Interviewer: The target is bacterial thioredoxin: MSNAIKVTKSTFENEVLTQAQLTIVKFGAEWCGPCKKLDPIIDEIVKDNGDVKVCYVDIDHDGELAAEYGILSVPSTLFFKQGKVMSSIIGLVPKAKLQTAIDQYK

The starting antibody Fv, with heavy (HC) and light (LC) chains each numbered sequentially, is: VH: EVQLVESGGGLVQPDGSLRLSCAVSGYSSIPAYLFNWIRQAPGKGLEWVASVSRRGITIYNPSVKGRITISRDDSKNTFYLQMNSLRAEDTAVYYCARVNVWSVGGSLDVWGQGTLVTVSS VL: DIQLTQSPSSLSASVGDRVTITCRASQSIDEDIMIRVNWYQQKPGKAPKLLIYANDKLHSGVPSRFSGSGSGTDFTLTISSLQPEDFATYYCQQNQNYPLTFGQGTKVEIK

Folding the sequences together gives this model.
């Protein structure tokens, strides 16, 4: 299981939108094979980037939240800074692609 | 019951501009999360044009990027498609449609009846 | 981009026939994202109407003679016993990756 902080619609503002630091939000589901493959990559990102907050949204419980951000597939990874979406990555991607986005917006 | 009604279509000259509206009416206990414009040229298939999310995220088909702007006005329960630099290939019936809740597959479950845009040739 | 190719582009069938329409996606979900398709019916002069969502789930109010199946890149809409009101054009659609795309459509004509 990923070390990301689980976030719901009710906690999203506090955990994500009010954060000044770069906050990464992964949208996923337990039935999603590619999401499970992304989890260890996210764990490495968390370990290597101690100043970046990483959150997880379960779209089976909070599909409404995913739809509010135009997300129609999993996994999807959104990069927030100061409450704004700076970038998004759709699907399973190598660690380097995530790290490049982190380096750009950190 | 949720209804979507498009308006603003009509005949326009090439390089002209047109603003389409999609009015949302009826009861909706399910918030509109993602609204879409879909078009269909005469005798042709369906083509997605643009989407706008509840949080204001806009996404465009690359074929129309730079010429078309989707927006929303929550106070009027209305969505807009601003179309500029219109070309003959933009001639189509334009539908607005909403995406259902993501957890059930993200389908276009409510459609308007469409508004015809004709770019004169 | 995920392109959807429907087959056949048109067909003629008799009332009572079993009709099968296929939709093939240009990209596999297994490597990047899961593709799920929706199916729509469109009659002349009318807006499309949702039939099947998430590959195989029947939308409310749709007759049980309609069913969907498939996974990966190959998806199927089946009408188990064609009725006169099923004369229409059918579209598959994916909204799992932008740009959202539709198949080119399959026109079903009743003999």
């Amino acid at each position: 299981m990923s070390n990301a902080i689980k976030v719901t619609k009710s906690t999203f503002e506090n955990e994500v939108l009010t954060q000044a630091q770069l906050t990464i939000v992964k949208f996923g589901a337990e039935w999603c094979g590619p999401c499970k493959k992304l989890d260890p990559i996210i764990d490495e990102i968390v370990k290597d980037n101690g100043d970046v907050k990483v959150c997880y949204v379960d779209i089976d419980h909070d599909g409404e939240l995913a739809a509010e951000y135009g997300i129609l597939s999993v996994p999807s990874t959104l990069f927030f800074k100061q409450g704004k979406v700076m970038s998004s990555i759709i699907g399973l991607v190598p660690k380097a692609k995530l790290q490049t986005a982190i380096d750009q917006y950190k | 019951e949720v209804q979507l009604v498009e308006s603003g279509g009509g005949l326009v000259q090439p390089d002209g501009s047109l603003r389409l509206s999609c009015a949302v009416s009826g009861y909706s206990s399910i918030p509109a999360y993602l609204f879409n414009w879909i078009r269909q040229a005469p005798g042709k298939g369906l083509e997605w044009v643009a989407s706008v999310s509840r949080r204001g995220i806009t996404i465009y088909n690359p074929s129309v990027k730079g010429r078309i702007t989707i927006s929303r006005d929550d106070s009027k329960n209305t969505f807009y498609l601003q179309m500029n630099s219109l070309r003959a290939e933009d001639t189509a019936v334009y539908y607005c449609a909403r995406v259902n809740v993501w957890s059930v597959g993200g389908s276009l479950d409510v459609w308007g009846q469409g508004t015809l845009v004709t770019v004169s040739s | 981009d995920i392109q959807l190719t429907q087959s056949p582009s048109s067909l003629s069938a008799s009332v009572g026939d079993r009709v099968t329409i296929t939709c093939r996606a240009s990209q596999s979900i297994d490597e990047d994202i899961m593709i799920r398709v929706n199916w729509y019916q469109q009659k002349p002069g009318k807006a499309p109407k949702l039939l099947i969502y998430a590959n195989d789930k029947l939308h409310s109010g749709v007759p049980s003679r309609f069913s969907g199946s498939g996974s990966g890149t190959d998806f199927t809409l089946t009408i188990s016993s064609l009725q006169p009101e099923d004369f229409a054009t059918y579209y598959c659609q994916q909204n799992q990756n932008y740009p959202l795309t539709f198949g080119q459509g399959t026109k079903v004509e009743i003999k």

All structures and changes in binding here are predicted, not measured.

What comes of the first step, HC R to P at position 55 with LC D to L at position 32?

Designer: The variant is a poorer predicted binder. HC R55, in CDR-H2, forms a salt bridge and a backbone hydrogen bond with target E68, and also hydrogen-bonds to target Y69. Proline has neither the charge nor a backbone NH. LC D32, in CDR-L1, bonds backbone to backbone with target L92. The variant cannot be placed reliably, so its contacts are unknown.

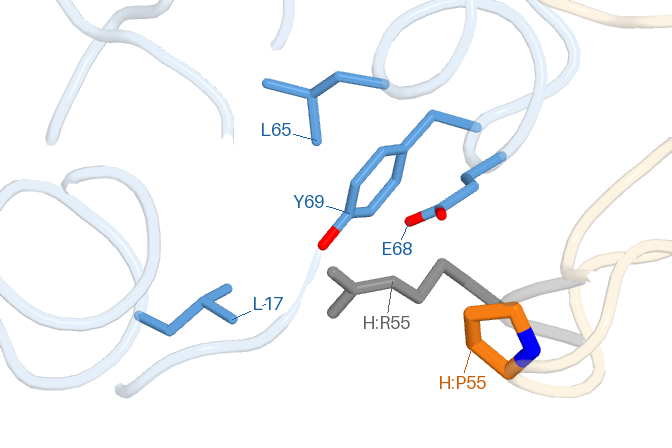
HC R to P at position 55, overlaid on the earlier pose near target E68 and Y69, with the old side chain gray, the new orange and target residues blue. Each close-up shows one of several predicted models, with close polar atoms joined by dashes; the text goes by what most predictions agree on, which may be fewer bonds.

Interviewer: And HC S to G at position 53 with LC N to A at position 95?

Designer: The modelled interaction gets weaker. HC S53 hydrogen-bonds to the backbone of target E68, and LC N95, in CDR-L3, rests against target L72. Trimming them may remove those contacts, though the new pose is uncertain.

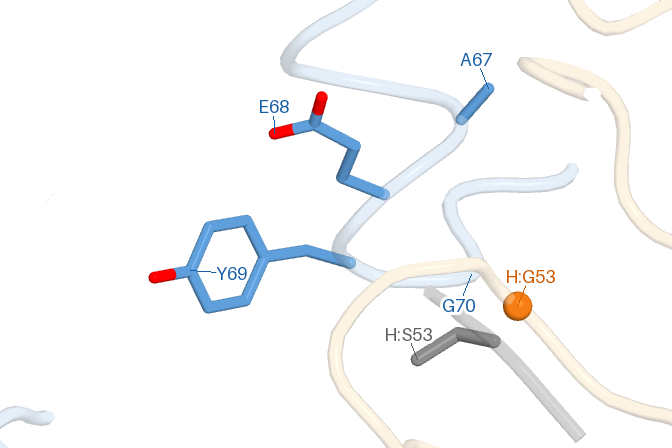
HC S to G at position 53, beside target E68 and Y69.

Interviewer: What about LC I to L at position 29 and Q to I at position 96?

Designer: That is expected to be a weaker binder. LC I29 has no lasting target contact, while LC Q96 lies against target S73 and bonds to it through its own backbone. Branched isoleucine may suit that polar spot less, but no dependable structure confirms it.

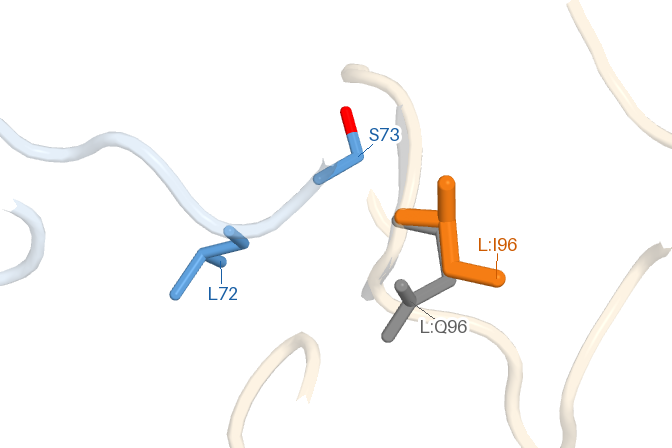
LC Q to I at position 96, overlaid on the earlier pose near target L72 and S73.

Interviewer: Next, HC S to R at position 53 with LC Y to H at position 98?

Designer: It is a poorer predicted binder, with no settled pose. Arginine may crowd the place where serine meets target E68 and Y69. LC Y98 hydrogen-bonds to the backbone of target G70 and leans on L72, and the shorter histidine may not reach.

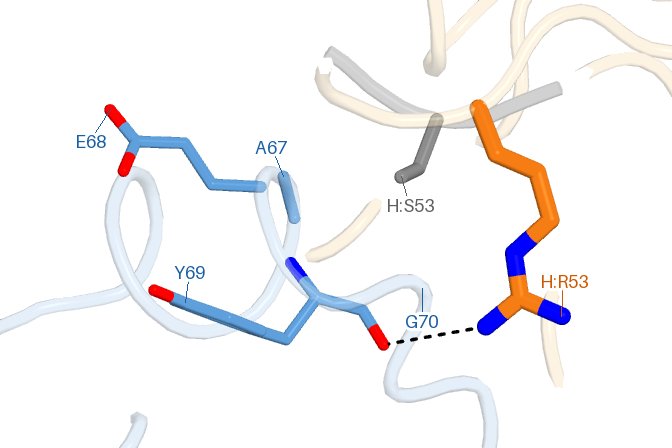
HC S to R at position 53, beside target E68 and Y69.

Interviewer: How about LC D to S at position 32 and N to K at position 95?

Designer: The modelled interaction weakens. Serine could in principle keep the backbone bond to target L92, whereas lysine would bring a charge near hydrophobic target L72. Without a trustworthy pose, neither can be singled out.

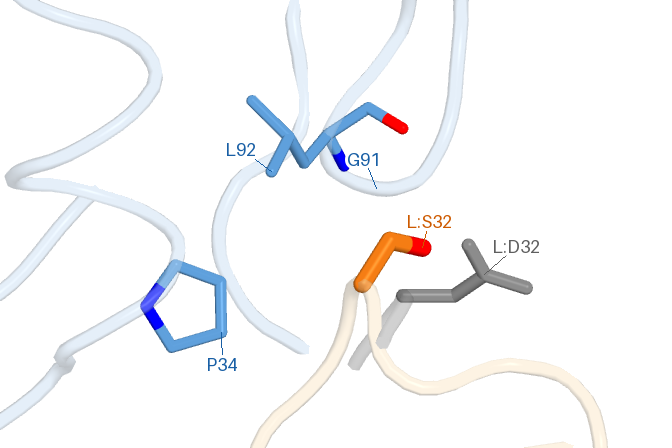
LC D to S at position 32, near target P34, G91 and L92.

Interviewer: And HC W to Y at position 102 with LC Q to L at position 96?

Designer: This too is expected to be a weaker binder, and its placement is unclear. HC W102, in CDR-H3, has no persistent target contact. Another hydrophobic replacement for LC Q96 hints that polarity helps beside target S73, though both came with other substitutions.

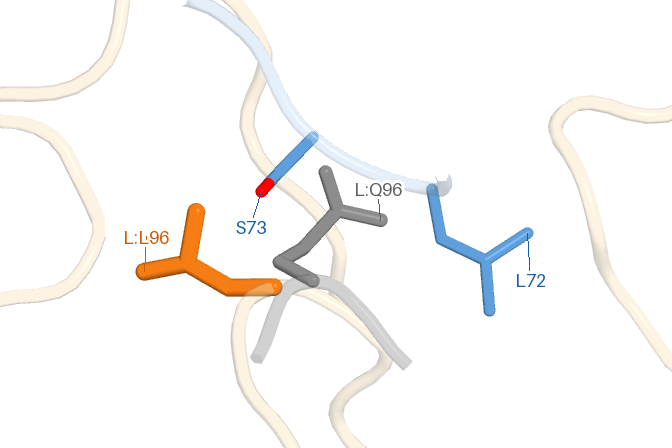
LC Q to L at position 96, overlaid on the earlier pose near target L72 and S73.

Interviewer: What follows from LC H to Q at position 59 and N to S at position 95?

Designer: A poorer predicted binder, so the starting design remains the current lead. LC H59, in CDR-L2, does not steadily engage the target. Serine may be too short to meet target L72 as LC N95 does, but the geometry is unresolved.

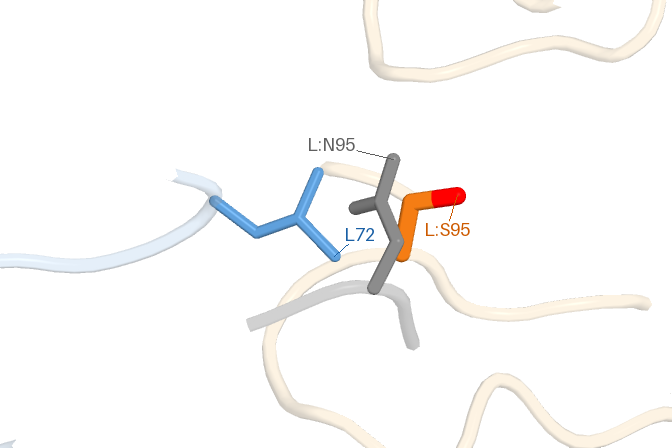
LC N to S at position 95, beside target L72.

Interviewer: What about HC R to K at position 54 with LC E to M at position 31?

Designer: The modelled interaction gets stronger, and this becomes the current lead. Lysine keeps arginine's contact and salt bridge with target E68, although it sits near the like charge of target K9, and HC S53 no longer nestles against E68. LC position 31 has no stable contact before or after. The contacts do not explain the gain.

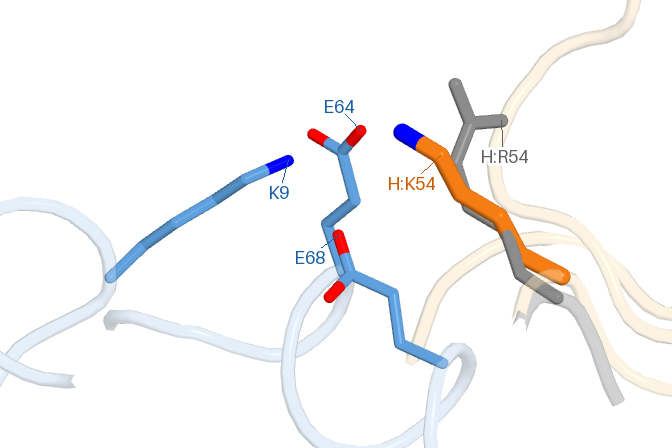
HC R to K at position 54, near target K9, E64 and E68.

Interviewer: From there, HC R to Y at position 55 and W to V at position 102?

Designer: The result is a far poorer predicted binder, without a reliable pose. Tyrosine cannot replace the salt bridge from HC R55 to target E68, a plausible cost. HC W102 only grazes target G63, though it might support its own loop.

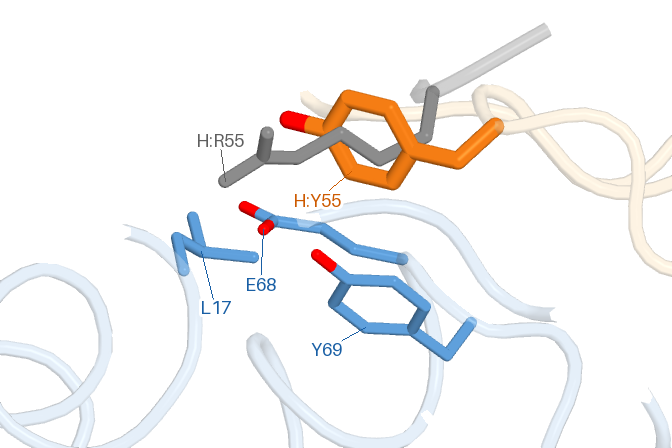
HC R to Y at position 55, near target L17, E68 and Y69.

Interviewer: And HC I to Y at position 59 with V to F at position 101?

Designer: This is expected to be a stronger binder, and both substitutions join the current lead. HC Y59 hydrogen-bonds to the backbone of target Y69, where isoleucine had no regular contact. HC position 101 trades valine's contact with charged target E64 for a ring against A67 and L72, seemingly a better hydrophobic match. Meanwhile HC L34 leaves target L72, and HC K54 loses both its salt bridge and its closeness to target K9.

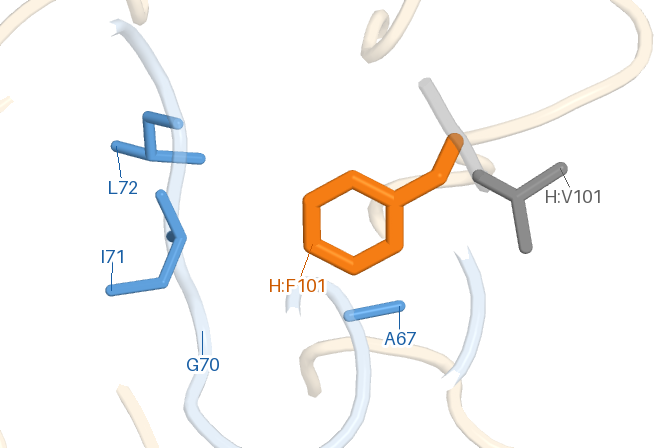
HC V to F at position 101 near target A67 and L72, with the old binder overlaid on the new pose.

Interviewer: The next step pairs HC R to F at position 55 with LC Y to T at position 98. What happens?

Designer: The modelled interaction gets much weaker. Phenylalanine lacks arginine's charge and hydrogen-bonding side chain for target E68 and Y69, and threonine probably falls short of target G70 and L72. Two anchors may go together, though the variant's pose is uncertain.

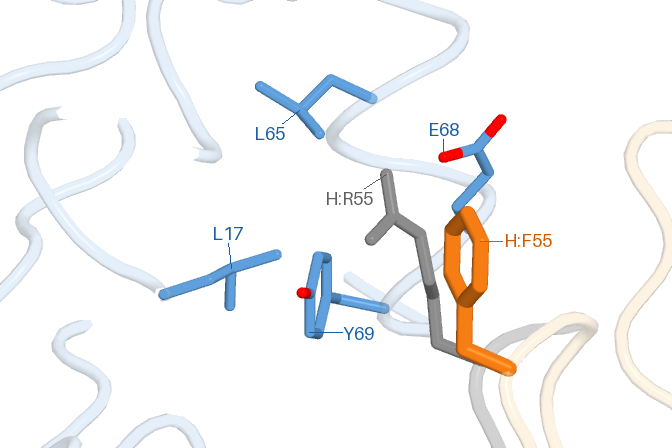
HC R to F at position 55, overlaid on the earlier pose near target E68 and Y69.

Interviewer: What about LC I to L at position 33 and Y to W at position 98?

Designer: It is a poorer predicted binder. LC position 33 shifts from brushing target I90 and G91 to resting on target W31. LC W98 still meets target L72 but loses the bond to the G70 backbone, which suggests that tyrosine's hydroxyl matters.

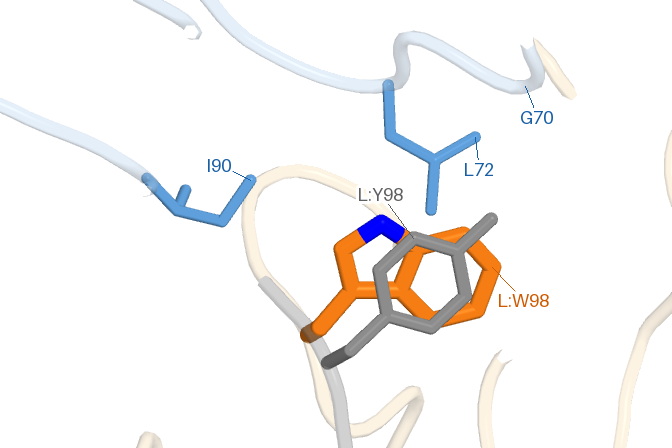
LC Y to W at position 98, near target G70, L72 and I90.

Interviewer: And HC F to M at position 101 with LC Y to N at position 98?

Designer: That is expected to be a far weaker binder. Methionine keeps target A67 but loses L72, while asparagine holds neither of tyrosine's contacts. Taking both rings off target L72 may explain the size of the drop.

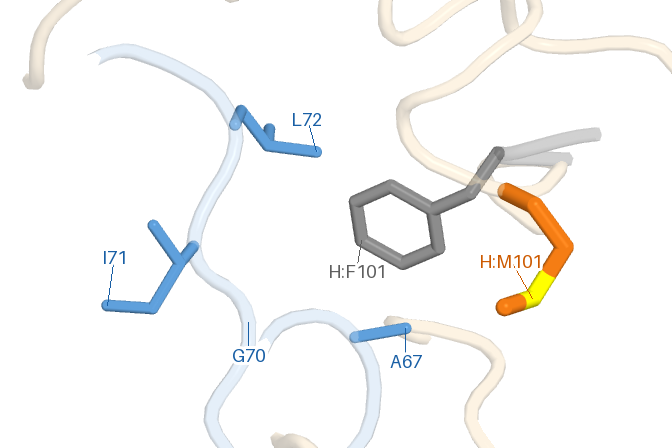
HC F to M at position 101, near target A67 and L72.

Interviewer: How does HC A to P at position 32 fare with LC N to V at position 97?

Designer: The modelled interaction gets weaker, leaving the current lead in place. In CDR-H1, alanine touches target A67 and E68, whereas proline touches E64 and E68. LC N97 sits against target I90, but valine only skims it and S73. Looser contact or a stiffer loop could be responsible.

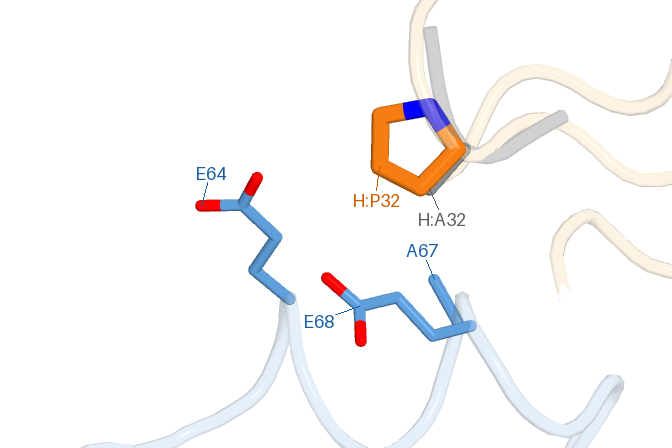
HC A to P at position 32, near target E64, A67 and E68.

Interviewer: And HC I to V at position 57 with G to R at position 106?

Designer: This is a far better predicted binder and becomes the current lead. Valine keeps isoleucine's contacts with target Y69 and V85. Where glycine made no lasting contact, HC R106 lies along target L72 and hydrogen-bonds to its backbone. HC K54 gains a backbone bond with target E68, and HC Y59 settles against target G70 and I90, while LC Q96 loses its bond to target S73. Arginine's long stem and polar tip plausibly help, but the two substitutions are not tested separately.

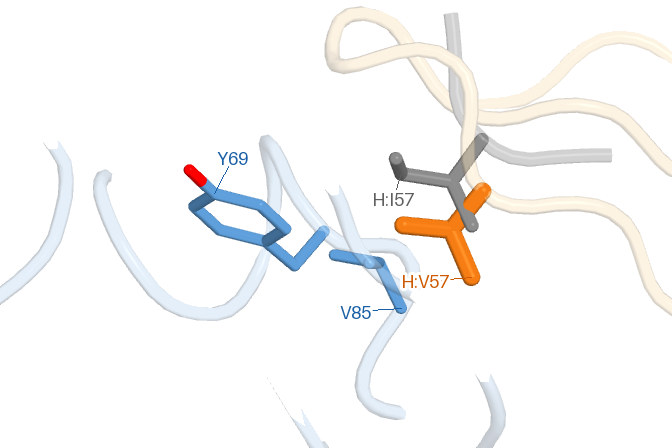
HC I to V at position 57, beside target Y69 and V85.

Interviewer: Which design is best overall?

Designer: That one, expected to be a far stronger binder than the start, with a confidently modelled interface. It carries HC K54, V57, Y59, F101 and R106, plus LC M31: VH: EVQLVESGGGLVQPDGSLRLSCAVSGYSSIPAYLFNWIRQAPGKGLEWVASVSKRGVTYYNPSVKGRITISRDDSKNTFYLQMNSLRAEDTAVYYCARVNFWSVGRSLDVWGQGTLVTVSS VL: DIQLTQSPSSLSASVGDRVTITCRASQSIDMDIMIRVNWYQQKPGKAPKLLIYANDKLHSGVPSRFSGSGSGTDFTLTISSLQPEDFATYYCQQNQNYPLTFGQGTKVEIK

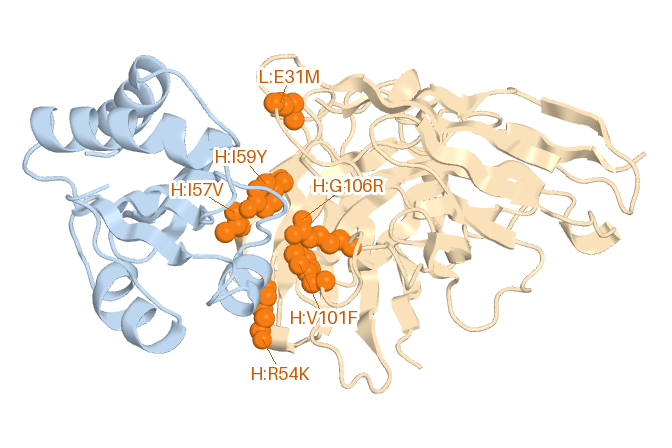
The final complex, with the target pale blue, the binder pale orange and side chains that differ from the start as orange spheres.

Interviewer: So what does this target want from a binder?

Designer: The predictions favor gripping the target's helical stretch from E64 to Y69 and the loop from G70 to S73. At the helix, they favor tyrosine at HC 33 bonding to target E64, a small hydroxyl side chain at HC 53, lysine at HC 54 and arginine at HC 55 beside target E68, and a compact hydrophobic residue at HC 57 against target Y69 and V85.

At the loop, they favor surrounding target L72 with HC F101, HC R106 and LC Y98, while polar LC N97 bonds to target S73. HC Y59, HC R106 and LC Y98 share a useful pattern, each combining close contact with a hydrogen bond to the target's backbone.

They disfavor variants that replace HC S53, HC R55, LC N95 or LC Y98, make LC 96 hydrophobic, or remove the ring at HC 101. Since every step pairs substitutions, these preferences at single positions remain inferences.